Tuning a minibinder against a YbjN domain protein

The starting design was a 63-residue minibinder that lay across the strands of its target, a YbjN domain-containing protein from an Armatimonadota bacterium. All the structures and outcomes here were computed, and none was checked by experiment.

Target sequence: MVTEQTIEQYLQDLNISYERLEERLWRTGFRGDVKDIDMQIRLADSVLIVISPFINAPRKNRTGIYRRLLELNMDVMLAKFGIDSEGDVYLMTEVLTDNLAIEQFEQAVMSVASLHDQYYGQIVALMYSPVEEDEDAADLEAEE

Starting binder: SELIAVNWAEVDTRGLSPEETAAAYKAREAERKENDKKFKRFYKLQGFDPDGKETPAGKARRR

Predicted complex (target, then binder):
């Protein structure tokens, strides 16, 4: 059975420093190439949730950025981009707590951290590229 | 380069003046406050209340 003590032991064995924020909730971070990566880990009853804020809702090229994020979701494994009600972007994964071993825990944490590090710069750069209005987006706004 | 786990409360201040160091800690505090809002919105969407307890909808989803 996976408990708070199980998760803390995994963090310690992996040499991942952490701050316990409250019951079943930890904060950790990773130094990436471009920026530090903020991450929280929550142990719910049936799932472990690993979550990292990625970018604020884009003010430019929102359609292009969200399309790119959806494309990345098809290519990456074990983690996904998502948006909240404000359009802010998160990188996250959920894994079942049933039989959650250290290897699956490490994979969940590192998948979120490494994808954040790998794609952050590319996605930010799309905000500042000359706008190539997608032909599909222009078609959607065409009459009718 | 390799990802290195960091204590989020710490800021790299190597080579900074005292004024730059104070600004870096202030910037990190602002970033933490902004991210705290994002985490709270995320958990609400996932069925947790502000105290970190699963709501009835969250429990039903995860049963």
């Amino acid at each position: 059975m996976v408990t708070e003590q199980t998760i803390e032991q995994y963090l310690q064995d992996l040499n991942i420093s952490y701050e316990r924020l409250e019951e079943r909730l930890w904060r950790t971070g990773f130094r990436g190439d471009v920026k530090d990566i903020d991450m929280q880990i929550r142990l719910a009853d049936s799932v472990l949730i690993v979550i990292s804020p990625f970018i604020n809702a884009p003010r430019k090229n929102r359609t292009g950025i969200y399309r790119r994020l959806l494309e990345l979701n098809m290519d990456v494994m074990l983690a996904k981009f998502g948006i909240d009600s404000e359009g802010d972007v998160y990188l996250m994964t959920e894994v079942l707590t049933d039989n959650l071993a250290i290897e699956q825990f490490e994979q969940a944490v590192m998948s979120v951290a490494s994808l954040h590090d790998q794609y952050y710069g590319q996605i930010v750069a799309l905000m500042y590229s000359p706008v190539e209005e997608d032909e599909d987006a222009a078609d959607l706004e065409a009459e009718e | 380069s390799e990802l290195i786990a960091v204590n989020w409360a710490e800021v790299d201040t190597r080579g900074l003046s005292p004024e730059e160091t104070a600004a870096a800690y202030k910037a990190r505090e602002a970033e933490r406050k902004e991210n705290d809002k994002k985490f709270k919105r995320f958990y609400k969407l996932q069925g947790f209340d502000p105290d970190g307890k699963e709501t009835p909808a969250g429990k039903a989803r995860r049963r």

Near its N-terminus, the binder paired a short strand with the backbone of the target's Gly29 and Arg31, while its Leu3 reached over to a target helix. The binder's main helix set Phe39, Phe42 and Tyr43 against the target's sheet, with salt bridges nearby, and the following loop added Phe48. A script chose the swaps, and each mutant was compared with the parent, meaning the best design up to that point.

The first mutant, Ala5→Ser + Tyr43→Trp, was predicted to be a stronger binder than its parent. Ser5 stayed against the target's Phe30 and traded contact with Ile16 for a hydrogen bond to the backbone of Ser17. Trp43 kept the tyrosine's contacts with the target's Leu25, Arg42 and Ile51, still hydrogen-bonded to Gln40, and also reached Ile49. The larger ring may have covered this greasy surface more fully, though either swap could account for the gain. Both were carried forward.

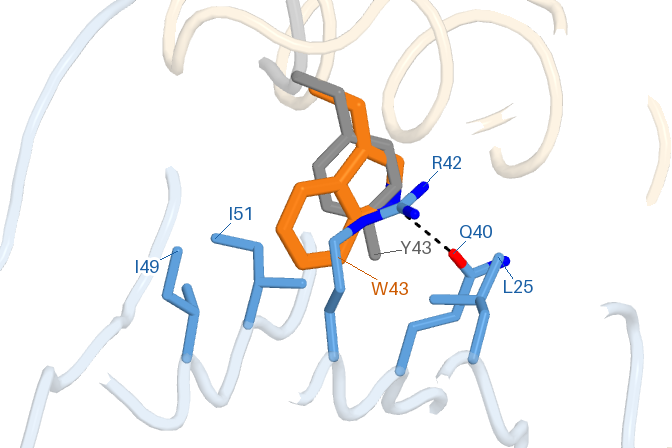
Tyr43→Trp beside the target's Leu25, Gln40, Arg42, Ile49 and Ile51, with the old side chain gray, the new one orange and target residues blue. Here and below, any dashes link polar atoms that lie close in one sampled model; the discussion ignores those that don't recur across predictions.

With Trp8→Glu, the binder was predicted to hold about as tightly as the parent. The tryptophan had rested on the target's Arg27, Asp36, Ile37 and Asp38, and glutamate gave all that up to sit near the like-charged Glu19. The contacts did not explain why this cost so little, though perhaps tryptophan had been an imperfect fit. The parent stayed.

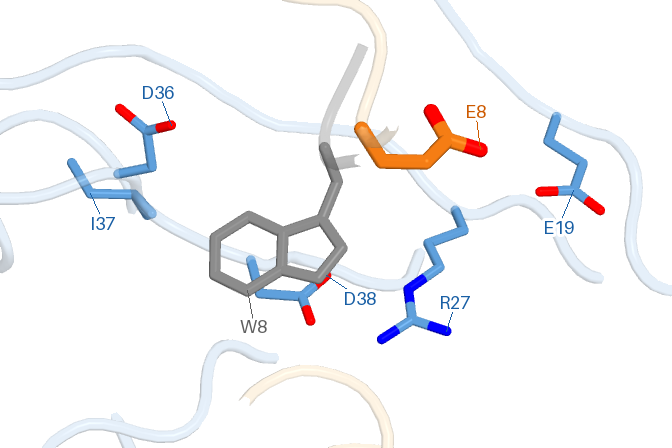
Trp8→Glu with the target's Glu19, Arg27, Asp36, Ile37 and Asp38.

Given Trp8→Phe instead, the binder was expected to grip more strongly. Phenylalanine let go of the target's Arg27 but remained on Asp36, Ile37 and Asp38, and the binder's Arg28 settled against the target's Asp36, already its salt-bridge partner. A compact ring may have fitted better than the bulky indole while supplying the packing that glutamate lacked. This mutant became the parent.

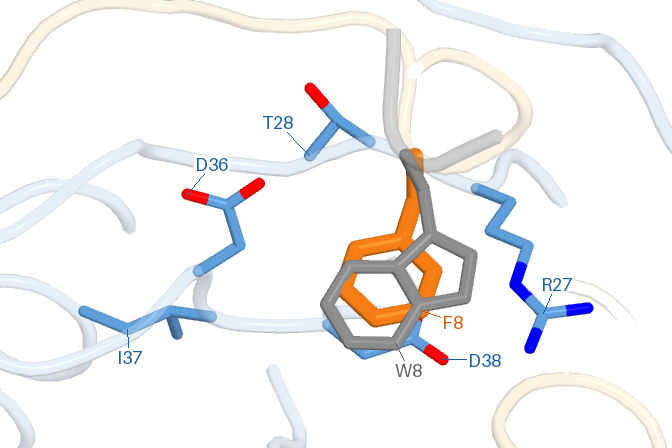
Trp8→Phe with the target's Arg27, Thr28, Asp36, Ile37 and Asp38.

Leu3→His underperformed the parent in predicted binding. Leucine had nestled among the target's Phe30, Met110, Ala113, Ser114 and Asp117, whereas histidine left that site and hydrogen-bonded to Asp33. The binder's Ser1, Ile4 and Ser5 all lost hydrogen bonds, including the strand pairing between Ile4 and the target's Arg31. That suggested a nonpolar side chain here helped hold the whole N-terminus in place, and Leu3 was kept.

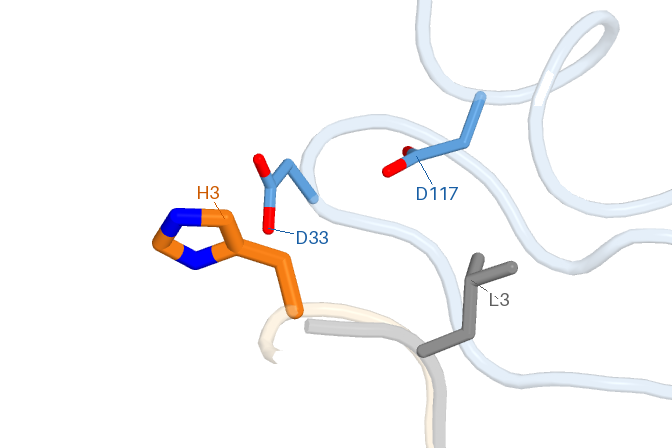
Leu3→His with the target's Asp33 and Asp117, the old binder overlaid on the new pose.

Gln46→Leu was likely a wash. Glutamine had only grazed the target's Met92 and Glu94, and leucine made proper contact with Met92, a natural hydrophobic partner. The binder's Trp43 also leaned onto the target's Gln40, but its Phe42 slipped off Ile49, so gains and losses may have cancelled. The swap was not adopted.

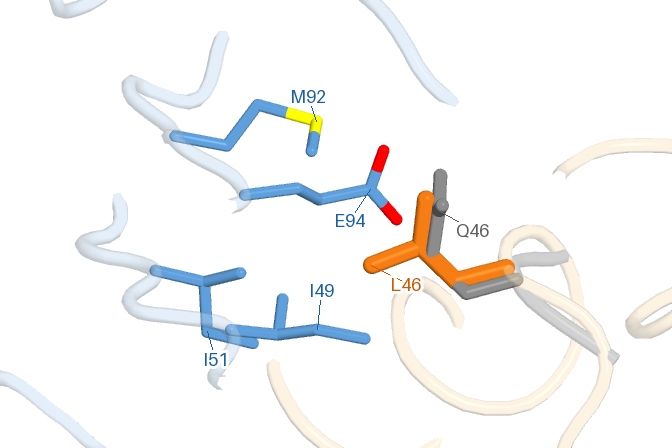
Gln46→Leu with the target's Ile49, Ile51, Met92 and Glu94.

Relative to the parent, Leu3→Lys + Lys38→Val was predicted to bind worse. Lys3 held most of leucine's contacts and formed a salt bridge with the target's Asp117, but lost Ala113. Val38 touched the target's Pro53 and Asp88 while giving up the lysine's hydrogen bonds to Asn56 and Tyr90. Either a charge in a partly hydrophobic site or the missing hydrogen bonds could have been responsible, and both swaps were dropped.

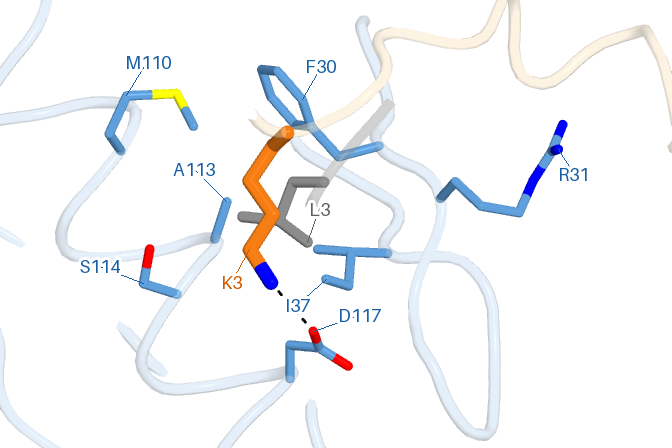
Leu3→Lys with the target's Phe30, Arg31, Ile37, Met110, Ala113, Ser114 and Asp117.

The Val6→Phe + Trp43→Tyr mutant was modelled as a weaker binder than the parent. Phe6 preserved valine's backbone bond to the target's Gly29 and extended to Asp36, where the binder's Arg28 lost its packing. Tyr43 still hydrogen-bonded to the target's Gln40 but missed Leu25 and Ile49. This fitted the idea that tryptophan covered the sheet better, although crowding by Phe6 could equally have hurt. Neither swap was kept.

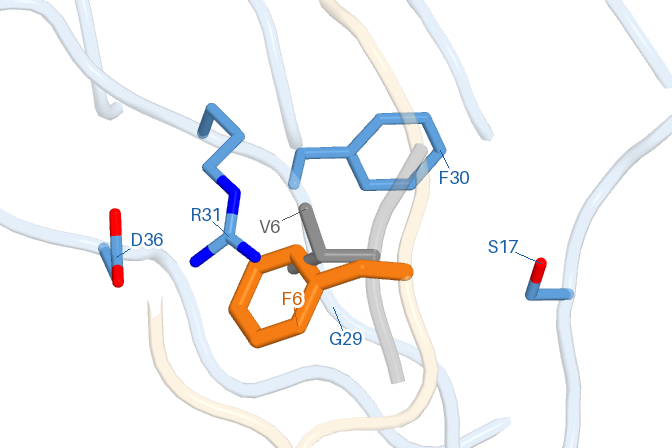
Val6→Phe with the target's Ser17, Gly29, Phe30, Arg31 and Asp36.

Val6→Ala + Arg32→Tyr gave a binder predicted to be about as tight as the parent. Ala6 no longer packed against the target's Gly29 and Phe30, but kept its backbone bond to Gly29, which may have mattered more than the side chain. Tyr32 replaced a salt bridge to the target's Glu19 with hydrogen bonds to Glu19 and Arg27, and removed a positive charge from beside that arginine. The parent was unchanged.

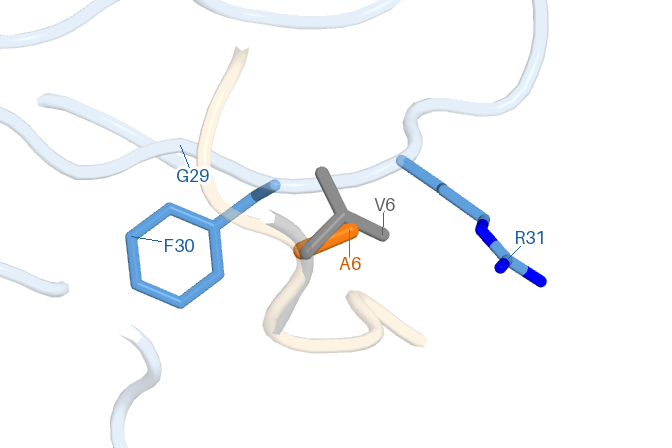
Val6→Ala with the target's Gly29, Phe30 and Arg31.

Once edited by Asn35→Lys + Phe48→Pro, the binder was expected to bind far less strongly. Lys35 touched the target's Asp38 without forming a salt bridge, and lost both asparagine's hydrogen bond there and its contact with Pro53. Phe48 had lain on the target's Arg42, Ala44 and Ile49, while proline found no lasting contact and may also have reshaped the loop. The binder's Arg28 lost its salt bridge to the target's Asp36 too. The damage could not be assigned to one swap, and both were discarded.

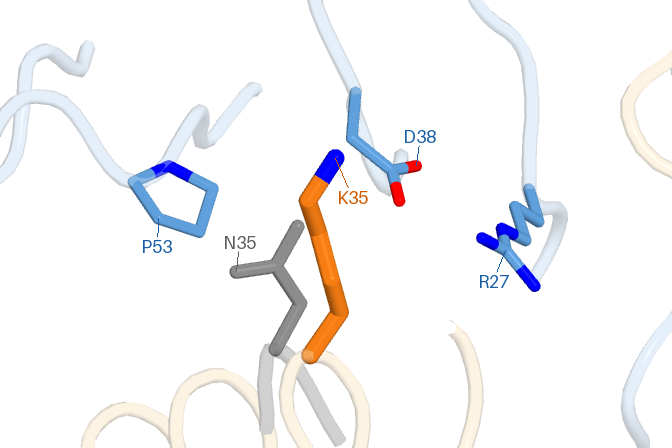
Asn35→Lys with the target's Arg27, Asp38 and Pro53.

Asn7→Pro performed like the parent in the prediction. Proline rested against the target's Ser17, which asparagine had merely brushed, and the binder's Ser5 gained a hydrogen bond to that serine. Its Val6, however, stopped packing against the target's Gly29. The loop seemed to accept a rigid residue without profiting from it, and Asn7 stayed.

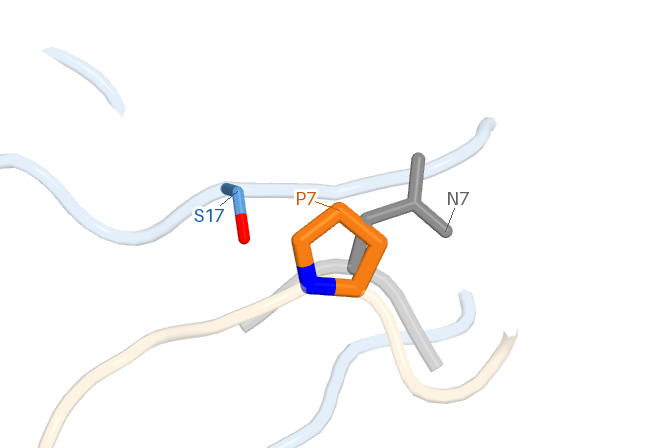
Asn7→Pro with the target's Ser17.

Ala23→Glu likely made no real difference. Neither side chain had a stable contact with the target from this part of the main helix, so the new charge presumably had nothing to act on. The binder's Leu45 lost its contact with the target's Asp84 at no apparent cost, and the parent remained.

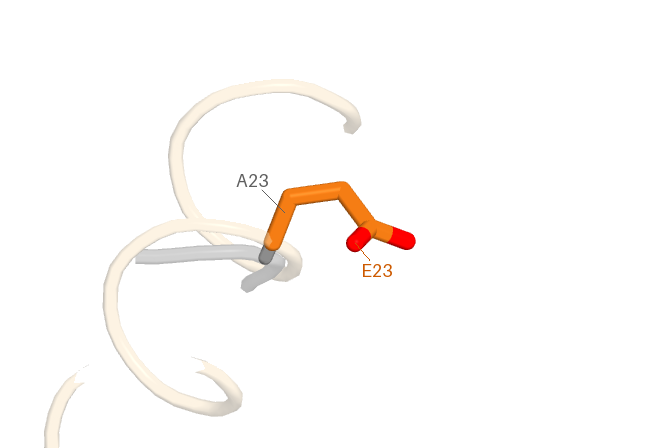
Ala23→Glu, with no target residue close enough to draw.

Compared with the parent, Glu29→Ala was expected to bind about the same. This helix position was also out of steady contact with the target, before and after. A salt bridge appeared elsewhere, between the binder's Lys59 and the target's Asp45, but brought no clear benefit, and the swap was left behind.

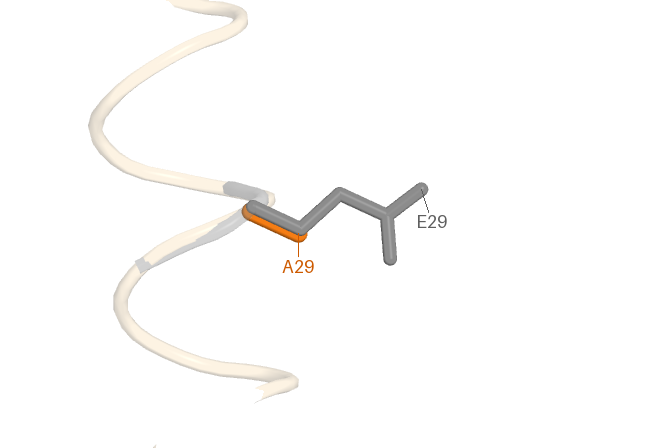
Glu29→Ala, with no target residue near enough to show.

Against the parent, Val6→Arg + Glu31→Tyr was predicted to be the weaker binder. Arg6 maintained the backbone bond to the target's Gly29, but lost packing on Gly29 and Phe30 and brought a positive charge close to Arg31. Tyr31 exchanged a salt bridge with the target's Lys35 for a hydrogen bond, and added contacts with Asp36 and Asp38. Since alanine had shed the same packing in a mutant that held level, repulsion or the missing salt bridge seemed likelier causes. Neither swap went forward.

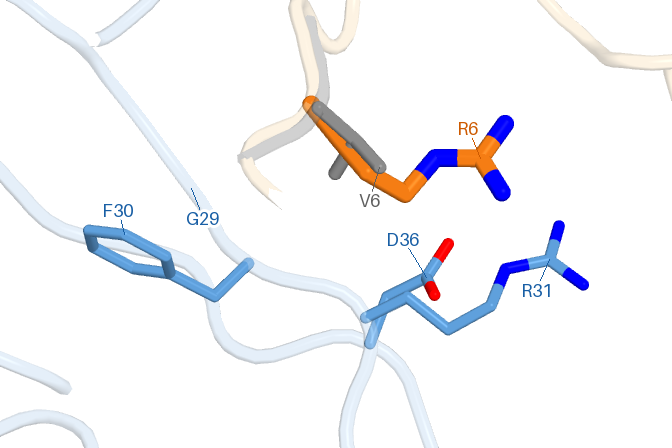
Val6→Arg with the target's Gly29, Phe30, Arg31 and Asp36.

Arg32→Leu produced a binder modelled as roughly as tight as the parent. Leucine hardly reached the target's Arg27 and Asp38, and the salt bridge to Glu19 was gone. Arginine's attraction to Glu19 may have been offset by repulsion from Arg27, leaving little to lose. Arg32 was retained.

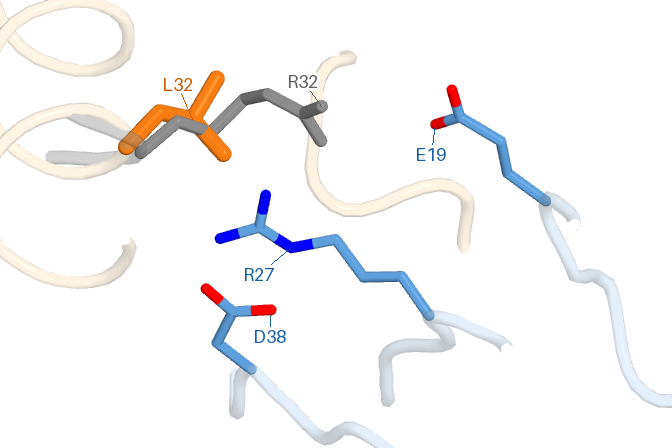
Arg32→Leu with the target's Glu19, Arg27 and Asp38.

With Phe8→Arg + Phe42→Trp, the binder was expected to hold less strongly. Arg8 made a salt bridge with the target's Asp38 and touched Thr28 and Gly29, but left Asp36 and Ile37 and approached the like-charged Arg27. Trp42 stayed on the target's Ile51 and Tyr90, yet traded the hydrophobic Ile49 and Met92 for Asp84. Each swap sacrificed nonpolar contact, so either might have been at fault, and both phenylalanines were kept.

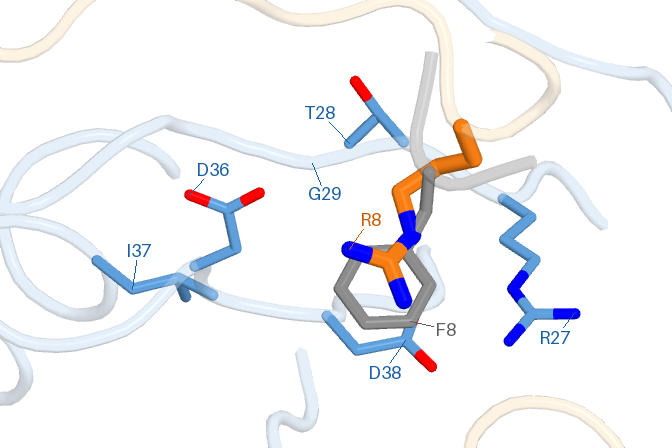
Phe8→Arg with the target's Arg27, Thr28, Gly29, Asp36, Ile37 and Asp38.

Phe48→Gln fell short of the parent in predicted binding. Glutamine still touched the target's Arg42 but not Ala44 or Ile49. Further along, the binder's Gly52 lost its backbone hydrogen bond to the target's Arg42, and its Arg62 came away from Val47. The ring seemed to anchor this end of the binder, a reading that also fitted the proline mutant, and Phe48 stayed.

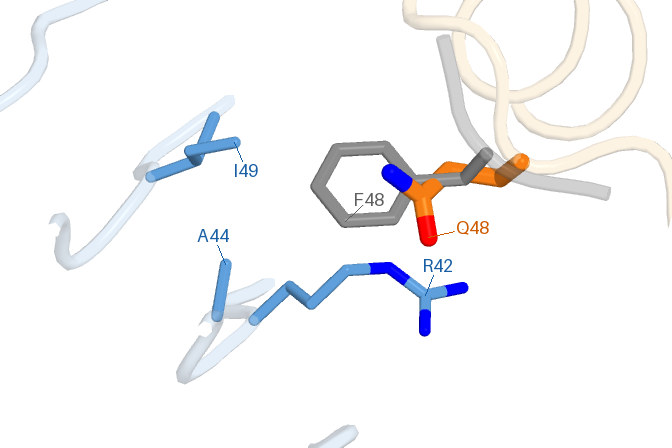
Phe48→Gln with the target's Arg42, Ala44 and Ile49.

Arg32→Tyr, this time alone, was likely a wash. Tyrosine again gave up the salt bridge and hydrogen-bonded to the target's Glu19 and Arg27. With arginine, leucine and tyrosine faring alike, the position appeared tolerant. The result also implied that Val6→Ala had been close to neutral in the earlier pair. The parent was not replaced.

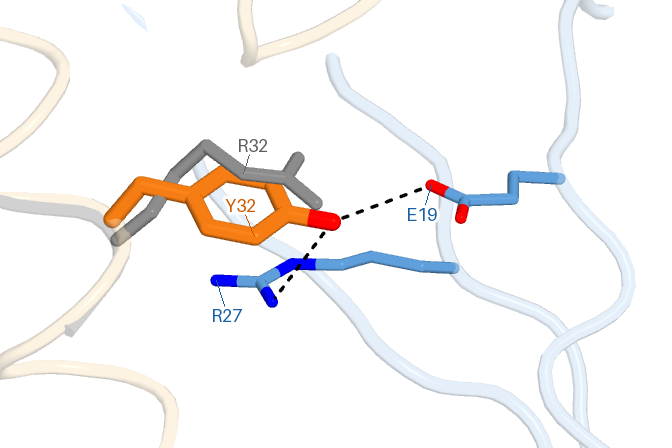
Arg32→Tyr with the target's Glu19 and Arg27.

The best design overall was therefore Ala5→Ser + Trp8→Phe + Tyr43→Trp. It was predicted to bind better than the starting design, and its interface was modelled with confidence.

Final binder: SELISVNFAEVDTRGLSPEETAAAYKAREAERKENDKKFKRFWKLQGFDPDGKETPAGKARRR

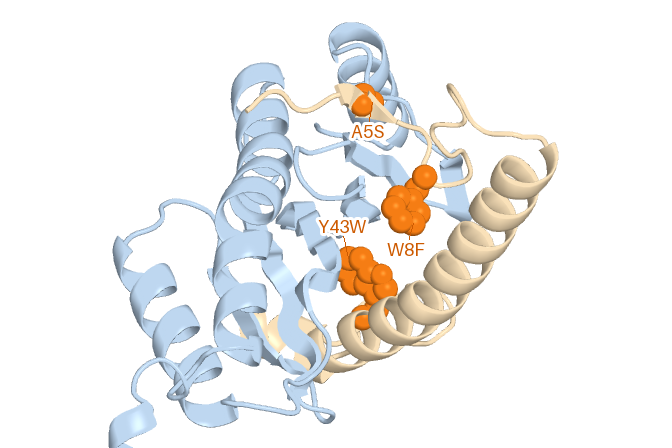
The final complex, with the target pale blue, the binder pale orange and the side chains that differ from the start as orange spheres.

For this target, the predictions favored well-fitted hydrophobic side chains at a few separate sites. The clearest cases in the binder were Leu3 against the target's Phe30 and neighboring helix, Phe8 over the target's Asp36 to Asp38, and Phe48 on the target's Ala44 and Ile49. Between them, the binder's Phe39, Phe42 and Trp43 covered the sheet around the target's Ile51, although Phe39 was never varied and the other two changed only in paired swaps, as did Ser5. The favored design also kept the backbone pairing of its Ile4 and Val6, the hydrogen bonds of its Asn35 and Lys38, and the salt bridges of its Arg28, Glu31 and Arg41.

The predictions argued against polar replacements at binder positions 3 and 48. Less certainly, since these came in pairs, they disfavored bulky residues at 6, arginine at 6 or 8 near the target's own arginines, tryptophan at 42 and proline at 48. Binder positions 7, 23, 29, 32 and 46 tolerated the swaps tried without gaining from them, and a new salt bridge was no guarantee of better predicted binding.